The target is glutathione-specific gamma-glutamylcyclotransferase from Myxococcota.

Target sequence: MWIFGYGSLIWRPDFPFTEKRVAVLHDWERRFYQASPDHRGTPAAPGRVVTLLQAPGEAVWGMAYKPQPEVLETILYDLDVREQAGYEHHRVVVDWMEDGEHVGTIEDVLVYVAGPNNPNFIGEAPYEDMAAHILRSRGPSGDNIEYLLKLAESLKEMGAFDEHVLTLAEIARKKILS

Starting minibinder sequence: SLSSEEIMELLEKMASEIEKLSRNGEYDEELMSKFFKITLDVLKNSDDKELVEVAHKAARKVIHF

The two are predicted to dock like this:
Amino acid sequence: MWIFGYGSLIWRPDFPFTEKRVAVLHDWERRFYQASPDHRGTPAAPGRVVTLLQAPGEAVWGMAYKPQPEVLETILYDLDVREQAGYEHHRVVVDWMEDGEHVGTIEDVLVYVAGPNNPNFIGEAPYEDMAAHILRSRGPSGDNIEYLLKLAESLKEMGAFDEHVLTLAEIARKKILS
Amino acid sequence: SLSSEEIMELLEKMASEIEKLSRNGEYDEELMSKFFKITLDVLKNSDDKELVEVAHKAARKVIHF
Repeated sequence: MWIFGYGSLIWRPDFPFTEKRVAVLHDWERRFYQASPDHRGTPAAPGRVVTLLQAPGEAVWGMAYKPQPEVLETILYDLDVREQAGYEHHRVVVDWMEDGEHVGTIEDVLVYVAGPNNPNFIGEAPYEDMAAHILRSRGPSGDNIEYLLKLAESLKEMGAFDEHVLTLAEIARKKILS
Repeated sequence: SLSSEEIMELLEKMASEIEKLSRNGEYDEELMSKFFKITLDVLKNSDDKELVEVAHKAARKVIHF
């Protein structure tokens, strides 16, 4: 079983793994619609991070990891606790990419999402408001703007075009310069 | 052998060190492998509810989806 990373897991997989592959998850979209009260913000001033929403015809570029057995088992033992916190887990199929080319599929992939019923789901706002929110939020894992800019950089490096992340990052960069 | 309290302190310290190293762009595979082996042993085999809760919390501090 593999794990699909679509947020900070792309550049910060804080677990040992034996393989990683650039991957595409179809029929989902990535959106900065989840509050982060514990990593990229605080309970009093939560940040904004990504989640996934089902979206037929859309695609999400990310990183698939084959974790070491002890890591995978730990994740599986933690599933019920995370579901009580309002996270959903899905078993999905992803397209494996090399040098921008589809080379195969990975059929046994776990993805975690904070769905619309998650207590920290805050949903859509105007892009200017989301960018301003990200610029002012700071948490134990680092500044929320570092998360956005690193995600945008990582997606560019893998050859992905994510309009939502790129638009948000462009607006945030303009605000930093002004 | 370590007491439940000593294992709780160890897991908390290891999770904090992994997070600190990760913020600096550092990857300590040996520390992470030890952390996950101890955490998994607790989650699989312990009947101490407080220790199991600490192990879950430590795992979530390390793994960010």

Every structure and binding outcome here is a computed prediction, not a measurement.

## Round 1

Problem. The binder's replacements are Lys37 to Arg, His56 to Gln and Arg60 to Phe. Lys37 touches target Glu70, while His56 hydrogen-bonds to target Asp78 and Arg60 forms a salt bridge with it. Is predicted binding weaker?

Solution. Not weaker, just about equivalent, so the starting design remains the running best. Both bonds to Asp78 disappear, but Phe60 lies against target Arg82, Ala85 and Tyr87, and the binder's tail gains hydrogen bonds. Gains may offset losses.

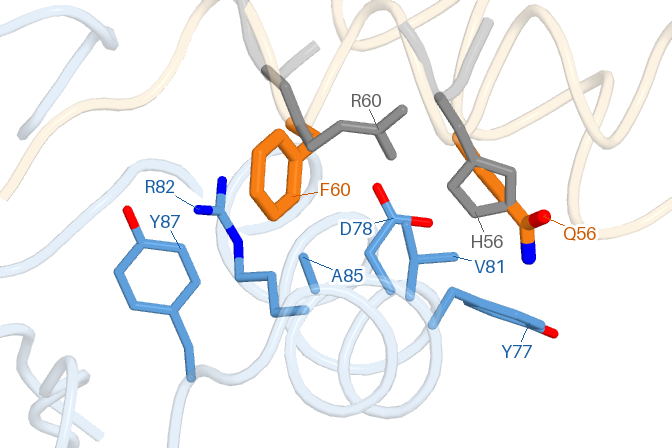
Arg60 to Phe and His56 to Gln near target Asp78, Arg82 and Tyr87, with old side chains gray, new ones orange and target residues blue. In every panel, a dashed line is a polar contact in that particular model; a bond that most other predictions lack is treated as absent in the text.

## Round 2

Problem. Binder Ser22 hydrogen-bonds to target Arg12 and Asp14, Arg23 bonds to the backbone of target Pro140, and Leu43 touches target Tyr77. Do Ser22 to Ala, Arg23 to Ala and Leu43 to Asn favor predicted binding or disfavor it?

Solution. They disfavor it in the model. Ala22 holds Arg12 but loses the Asp14 bond, Ala23 only grazes the target, and Asn43 still meets Tyr77. Lost hydrogen bonds and poorer hydrophobic cover for Tyr77 could both contribute.

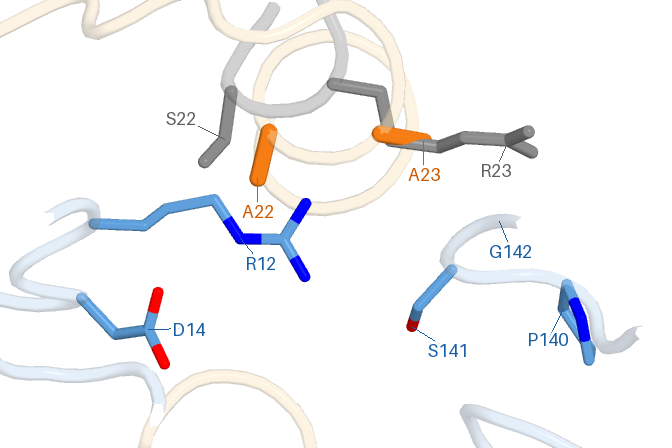
Arg23 to Ala and Ser22 to Ala near target Arg12, Asp14 and Pro140.

## Round 3

Problem. Tyr27, on the binder's strand, hydrogen-bonds to the backbone of target Phe15. True or false: Tyr27 to Arg is predicted to favor binding.

Solution. True, and this becomes the running best. Arg27 bonds to the backbones of both target Pro13 and Phe15. A flexible polar side chain may suit this loop better than a rigid ring, whether or not the extra bond matters.

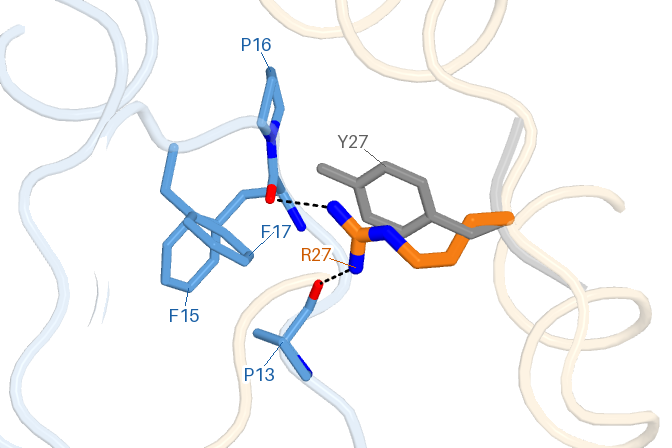
Tyr27 to Arg beside target Pro13 and Phe15.

## Round 4

Problem. The binder takes Glu19 to His, Met32 to Gln and Arg60 to His. Glu19 hydrogen-bonds to target Ser141, Met32 rests on target Asp14, Phe15 and Pro16, and Arg60 pairs with target Asp78. Is the variant predicted to bind more tightly than the running best?

Solution. Yes, modeled binding is tighter, and all three carry forward. His19 hydrogen-bonds to target Arg12, Gln32 stays against Asp14 and Phe15, and His60 hydrogen-bonds to Asp78. These polar groups plausibly suit their charged neighbors, though none can be credited alone.

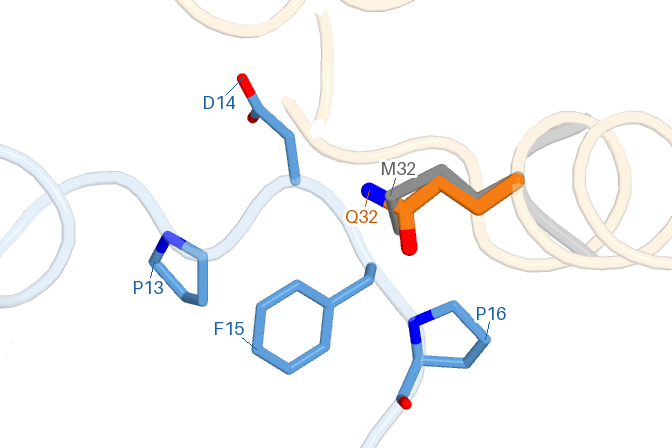
Met32 to Gln beside target Asp14, Phe15 and Pro16.

## Round 5

Problem. In the binder's tail, Ile63 touches target Ile75 and bonds through its backbone to target Arg82. Might Ile63 to Trp weaken predicted binding?

Solution. Yes, it is predicted to be far weaker. Trp63 keeps those contacts and reaches target Phe15 and Tyr112, but binder Ile18 and Gln32 leave target Asp14, and binder Phe65 loses its backbone bond to target Tyr6. The large ring probably displaces its neighbors.

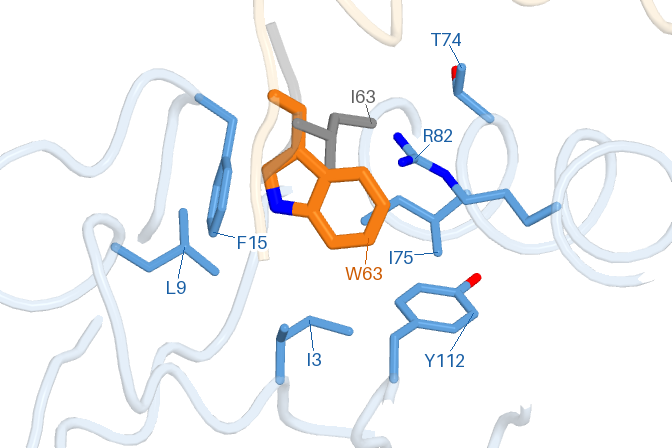
Ile63 to Trp among target Phe15, Ile75, Arg82 and Tyr112.

## Round 6

Problem. Binder Ser33 and Lys61 only brush target Pro16 and His39, respectively, while Lys37 rests on target Glu70. Do Ser33 to Asp, Lys37 to Tyr and Lys61 to Tyr favor or disfavor modeled binding?

Solution. They are predicted to disfavor it strongly. Tyr61 settles against His39, but Asp33 remains peripheral and Tyr37 has no lasting contact. Removing positive charges and adding a negative one may be costly opposite an acidic target helix.

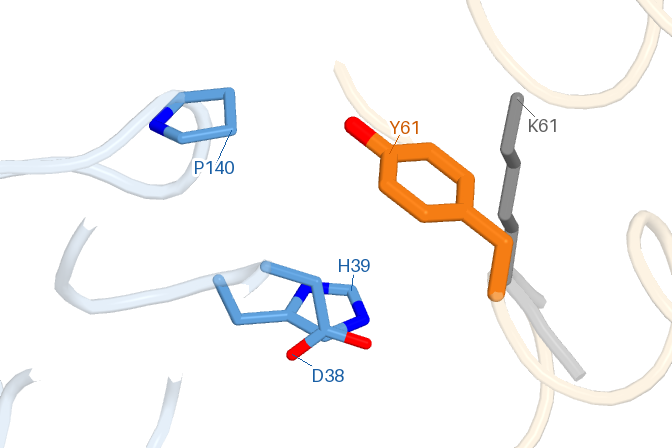
Lys61 to Tyr near target Asp38 and His39.

## Round 7

Problem. Binder Ile18 touches target Asp14, Arg23 bonds to target Ser141 and Glu146, and Ala59 grazes target Thr74 and Arg82. True or false: Ile18 to Trp, Arg23 to Lys and Ala59 to Lys would favor predicted binding.

Solution. False; the prediction is far worse. No reliable bound arrangement emerges, so contacts cannot explain the result. Crowding by the larger residues at 18 and 59 is one possibility.

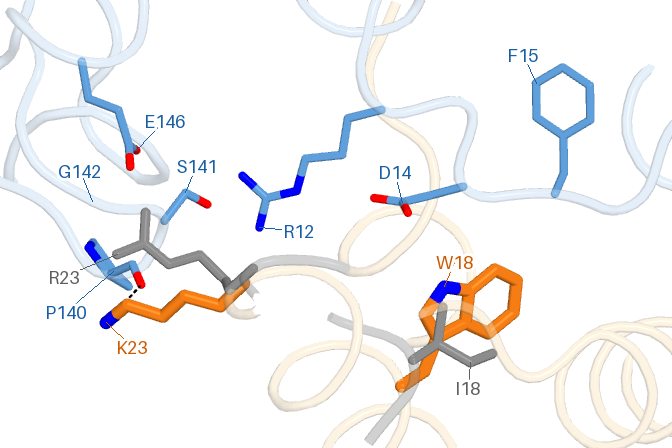
Arg23 to Lys and Ile18 to Trp, with target Asp14, Ser141 and Glu146.

## Round 8

Problem. The binder takes Ser16 to Asp, Ala59 to Val and Phe65 to Tyr. Ser16 has no stable contact, Ala59 scarcely reaches target Thr74, and the terminal Phe65 lies against target Ile3, Tyr6 and Tyr112. Is tighter binding expected?

Solution. Yes, predicted binding is tighter, and all three join the running best. Asp16 still has no partner, Val59 meets Thr74, and Tyr65 sits against target Leu9, Arg82 and Tyr112. Binder His64 gains a backbone bond to target Ser8. Filling a small gap or reseating the tail could explain the gain.

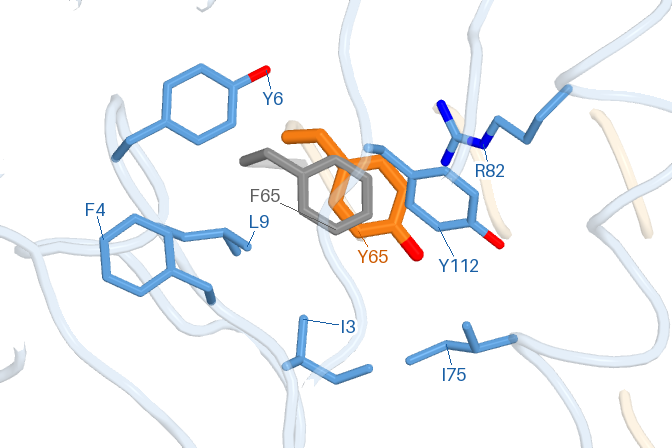
Phe65 to Tyr among target Ile3, Tyr6, Leu9, Arg82 and Tyr112.

## Round 9

Problem. Binder Arg27 bonds to target Pro13 and Phe15, Leu40 touches target Glu70, Glu73 and Tyr77, and Lys44 pairs with that same Glu73. Would Arg27 to Tyr, Leu40 to Asn and Lys44 to Arg make a weaker predicted binder?

Solution. Yes, far weaker in the model, with a placement too uncertain to read contacts from. Restoring Tyr27 undoes an earlier gain, and polar Asn40 may sacrifice hydrophobic packing.

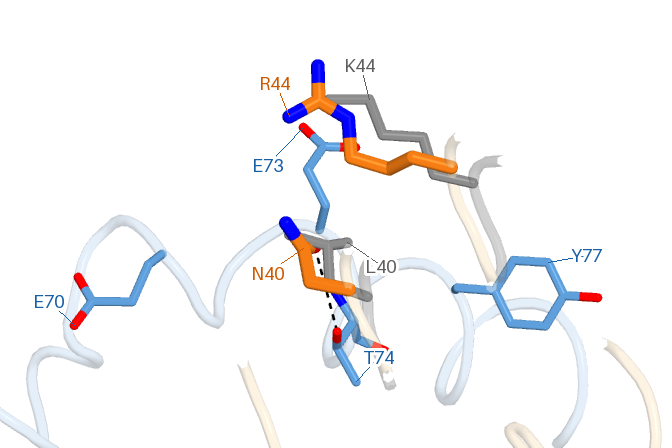
Leu40 to Asn and Lys44 to Arg, with target Glu70, Glu73 and Tyr77.

## Round 10

Problem. On the binder's second helix, Phe36 nestles among target Phe15, Pro16, Val71 and Thr74, while Lys37 and Leu43 touch target Glu70 and Tyr77, respectively. Do Phe36 to Leu, Lys37 to Leu and Leu43 to Phe help or hinder predicted binding?

Solution. They are predicted to hinder it greatly. The new residues keep most partners, but Leu36 misses Pro16, and binder His56 loses its bond to target Asp78. Leucine may underfill the ring's site, though the other replacements could also matter.

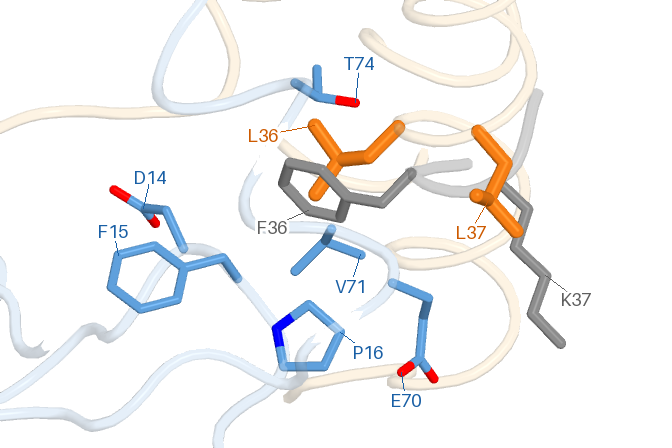
Phe36 to Leu and Lys37 to Leu near target Phe15, Pro16, Glu70 and Val71.

## Round 11

Problem. Binder His19 touches target Ser141, Ser22 bonds to target Arg12 and Asp14, and binder Val62 also meets Asp14. True or false: His19 to Thr, Ser22 to Arg and Val62 to His would favor modeled binding.

Solution. False; predicted binding falls sharply, and there is no dependable complex to inspect. Arginine may be too large for the serine's place and could repel target Arg12.

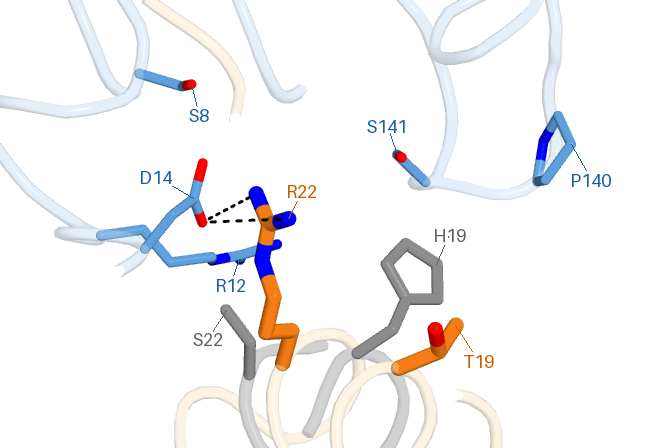
Ser22 to Arg and His19 to Thr, with target Arg12, Asp14 and Ser141.

## Round 12

Problem. Binder Arg27 hydrogen-bonds to the backbones of target Pro13 and Phe15. Is the Arg27 to Gln variant predicted to bind more tightly?

Solution. No, about as tightly in the model, so Arg27 stays. Gln27 only skims target Pro13 and Asp14, while binder Glu29 gains contact with target Pro16. The arginine's bonds seem dispensable, suggesting that round 3 owes something to removing tyrosine.

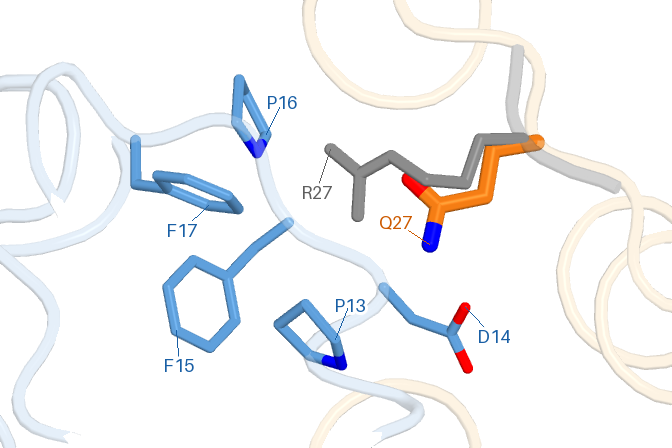
Arg27 to Gln beside target Pro13, Asp14 and Phe15.

## Round 13

Problem. Binder His19 touches target Ser141, Leu40 lies on target Glu70, Glu73 and Tyr77, and His60 bonds to target Asp78 and Arg82. Might His19 to Val, Leu40 to Asn and His60 to Tyr weaken predicted binding?

Solution. Yes, the predicted loss is large. Val19 loses contact, Asn40 bonds to the target helix's backbone, and Tyr60 bonds to target Asp38 instead. Binder Lys44 loses its hold on Glu73 and Tyr77. The new hydrogen bonds apparently cannot repay the lost interactions.

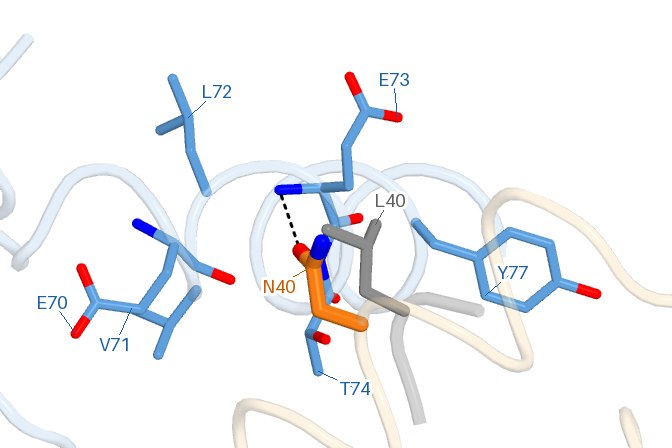
Leu40 to Asn against target Glu70, Glu73, Thr74 and Tyr77.

## Round 14

Problem. Binder Phe36 sits between target Phe15 and Val71, Lys37 touches target Glu70, and Val62 touches target Asp14. Do Phe36 to Met, Lys37 to His and Val62 to Arg favor predicted binding or disfavor it?

Solution. They heavily disfavor it in the model, which cannot place the binder with confidence. Losing the aromatic ring or crowding position 62 might be responsible, but no contacts confirm this.

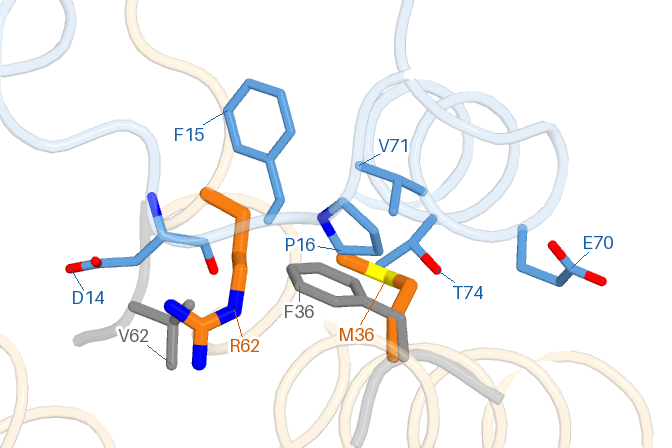
Phe36 to Met and Val62 to Arg, overlaid on the running best's pose near target Asp14, Phe15 and Val71.

## Round 15

Problem. Binder Lys44 forms a salt bridge with target Glu73 and leans on target Tyr77. True or false: Lys44 to Arg would favor predicted binding.

Solution. False; the prediction is essentially unchanged, and Lys44 stays. Arg44 makes the same contacts, so either long, positive side chain seems adequate. This points to the other two replacements as the trouble in round 9.

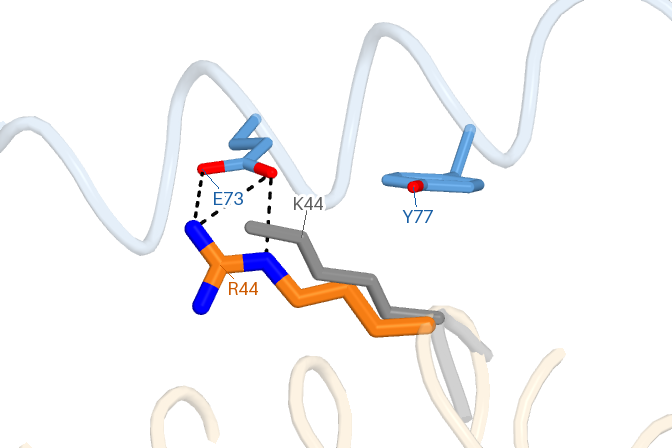
Lys44 to Arg beside target Glu73 and Tyr77.

## Round 16

Problem. Gln32, in the binder's second helix, rests on target Asp14, Phe15 and Pro16. Does Gln32 to Pro tighten predicted binding?

Solution. No, modeled binding is weaker, so Gln32 stays. Pro32 retains only Pro16, and binder Arg27 loses its bond to Phe15. Proline has little reach and no backbone amide hydrogen, so it may both uncover the target loop and disturb its own helix.

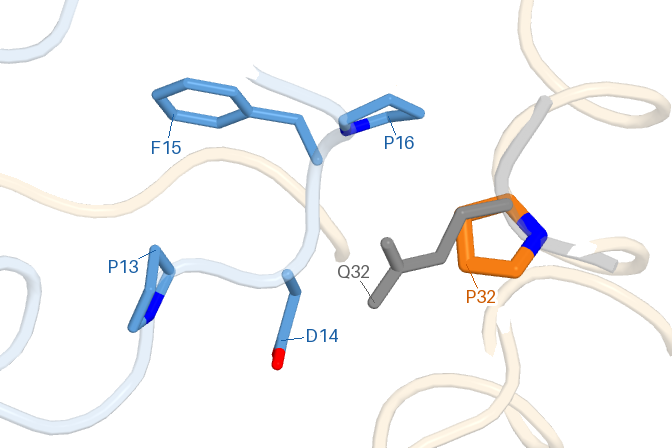
Gln32 to Pro beside target Asp14, Phe15 and Pro16.

## What the predictions favor

The overall best design comes from round 8. It carries Ser16 to Asp, Glu19 to His, Tyr27 to Arg, Met32 to Gln, Ala59 to Val, Arg60 to His and Phe65 to Tyr. It is predicted to bind far better than the start, with a confidently modeled interface.

Final sequence: SLSSEEIMELLEKMADEIHKLSRNGERDEELQSKFFKITLDVLKNSDDKELVEVAHKAVHKVIHY

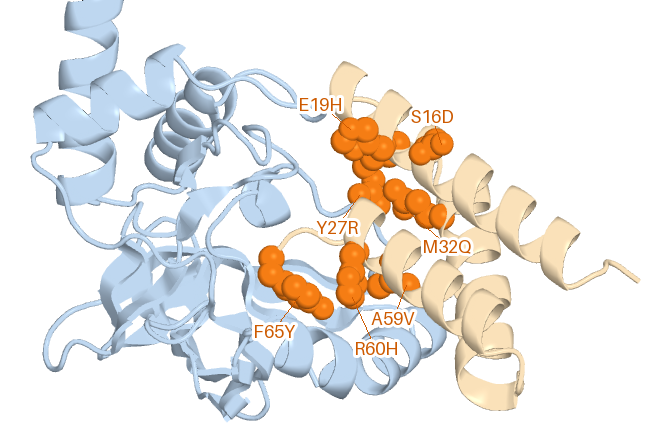
The final complex, with the target pale blue, the binder pale orange and side chains that differ from the start as orange spheres.

Along the target loop from Arg12 to Pro16, the predictions favor a small hydrogen-bonding binder residue at 22 and flexible polar ones at 27 and 32, with Ile18 and Val62 alongside. Nearby, binder Arg23 reaches target Ser141 and Glu146.

Along the target helix from Glu70 to Arg82, they favor a hydrophobic binder face of aromatic Phe36 and aliphatic Leu40, Leu43 and Val59. Its border holds Lys37, a positive residue at 44, and hydrogen-bonding histidines at 56 and 60. In the binder's tail, they favor modestly sized Ile63 against target Ile75, His64 bonded to target Ser8 and His39, and an aromatic residue at 65 against target Tyr112.

The clearest things to avoid in the binder, each tested alone, are tryptophan at 63, proline at 32 and tyrosine at 27. Variants that replace Ser22, Arg23, Phe36, Leu40, Leu43 or Val62 also consistently have weaker predicted binding, though always with several replacements sharing the blame.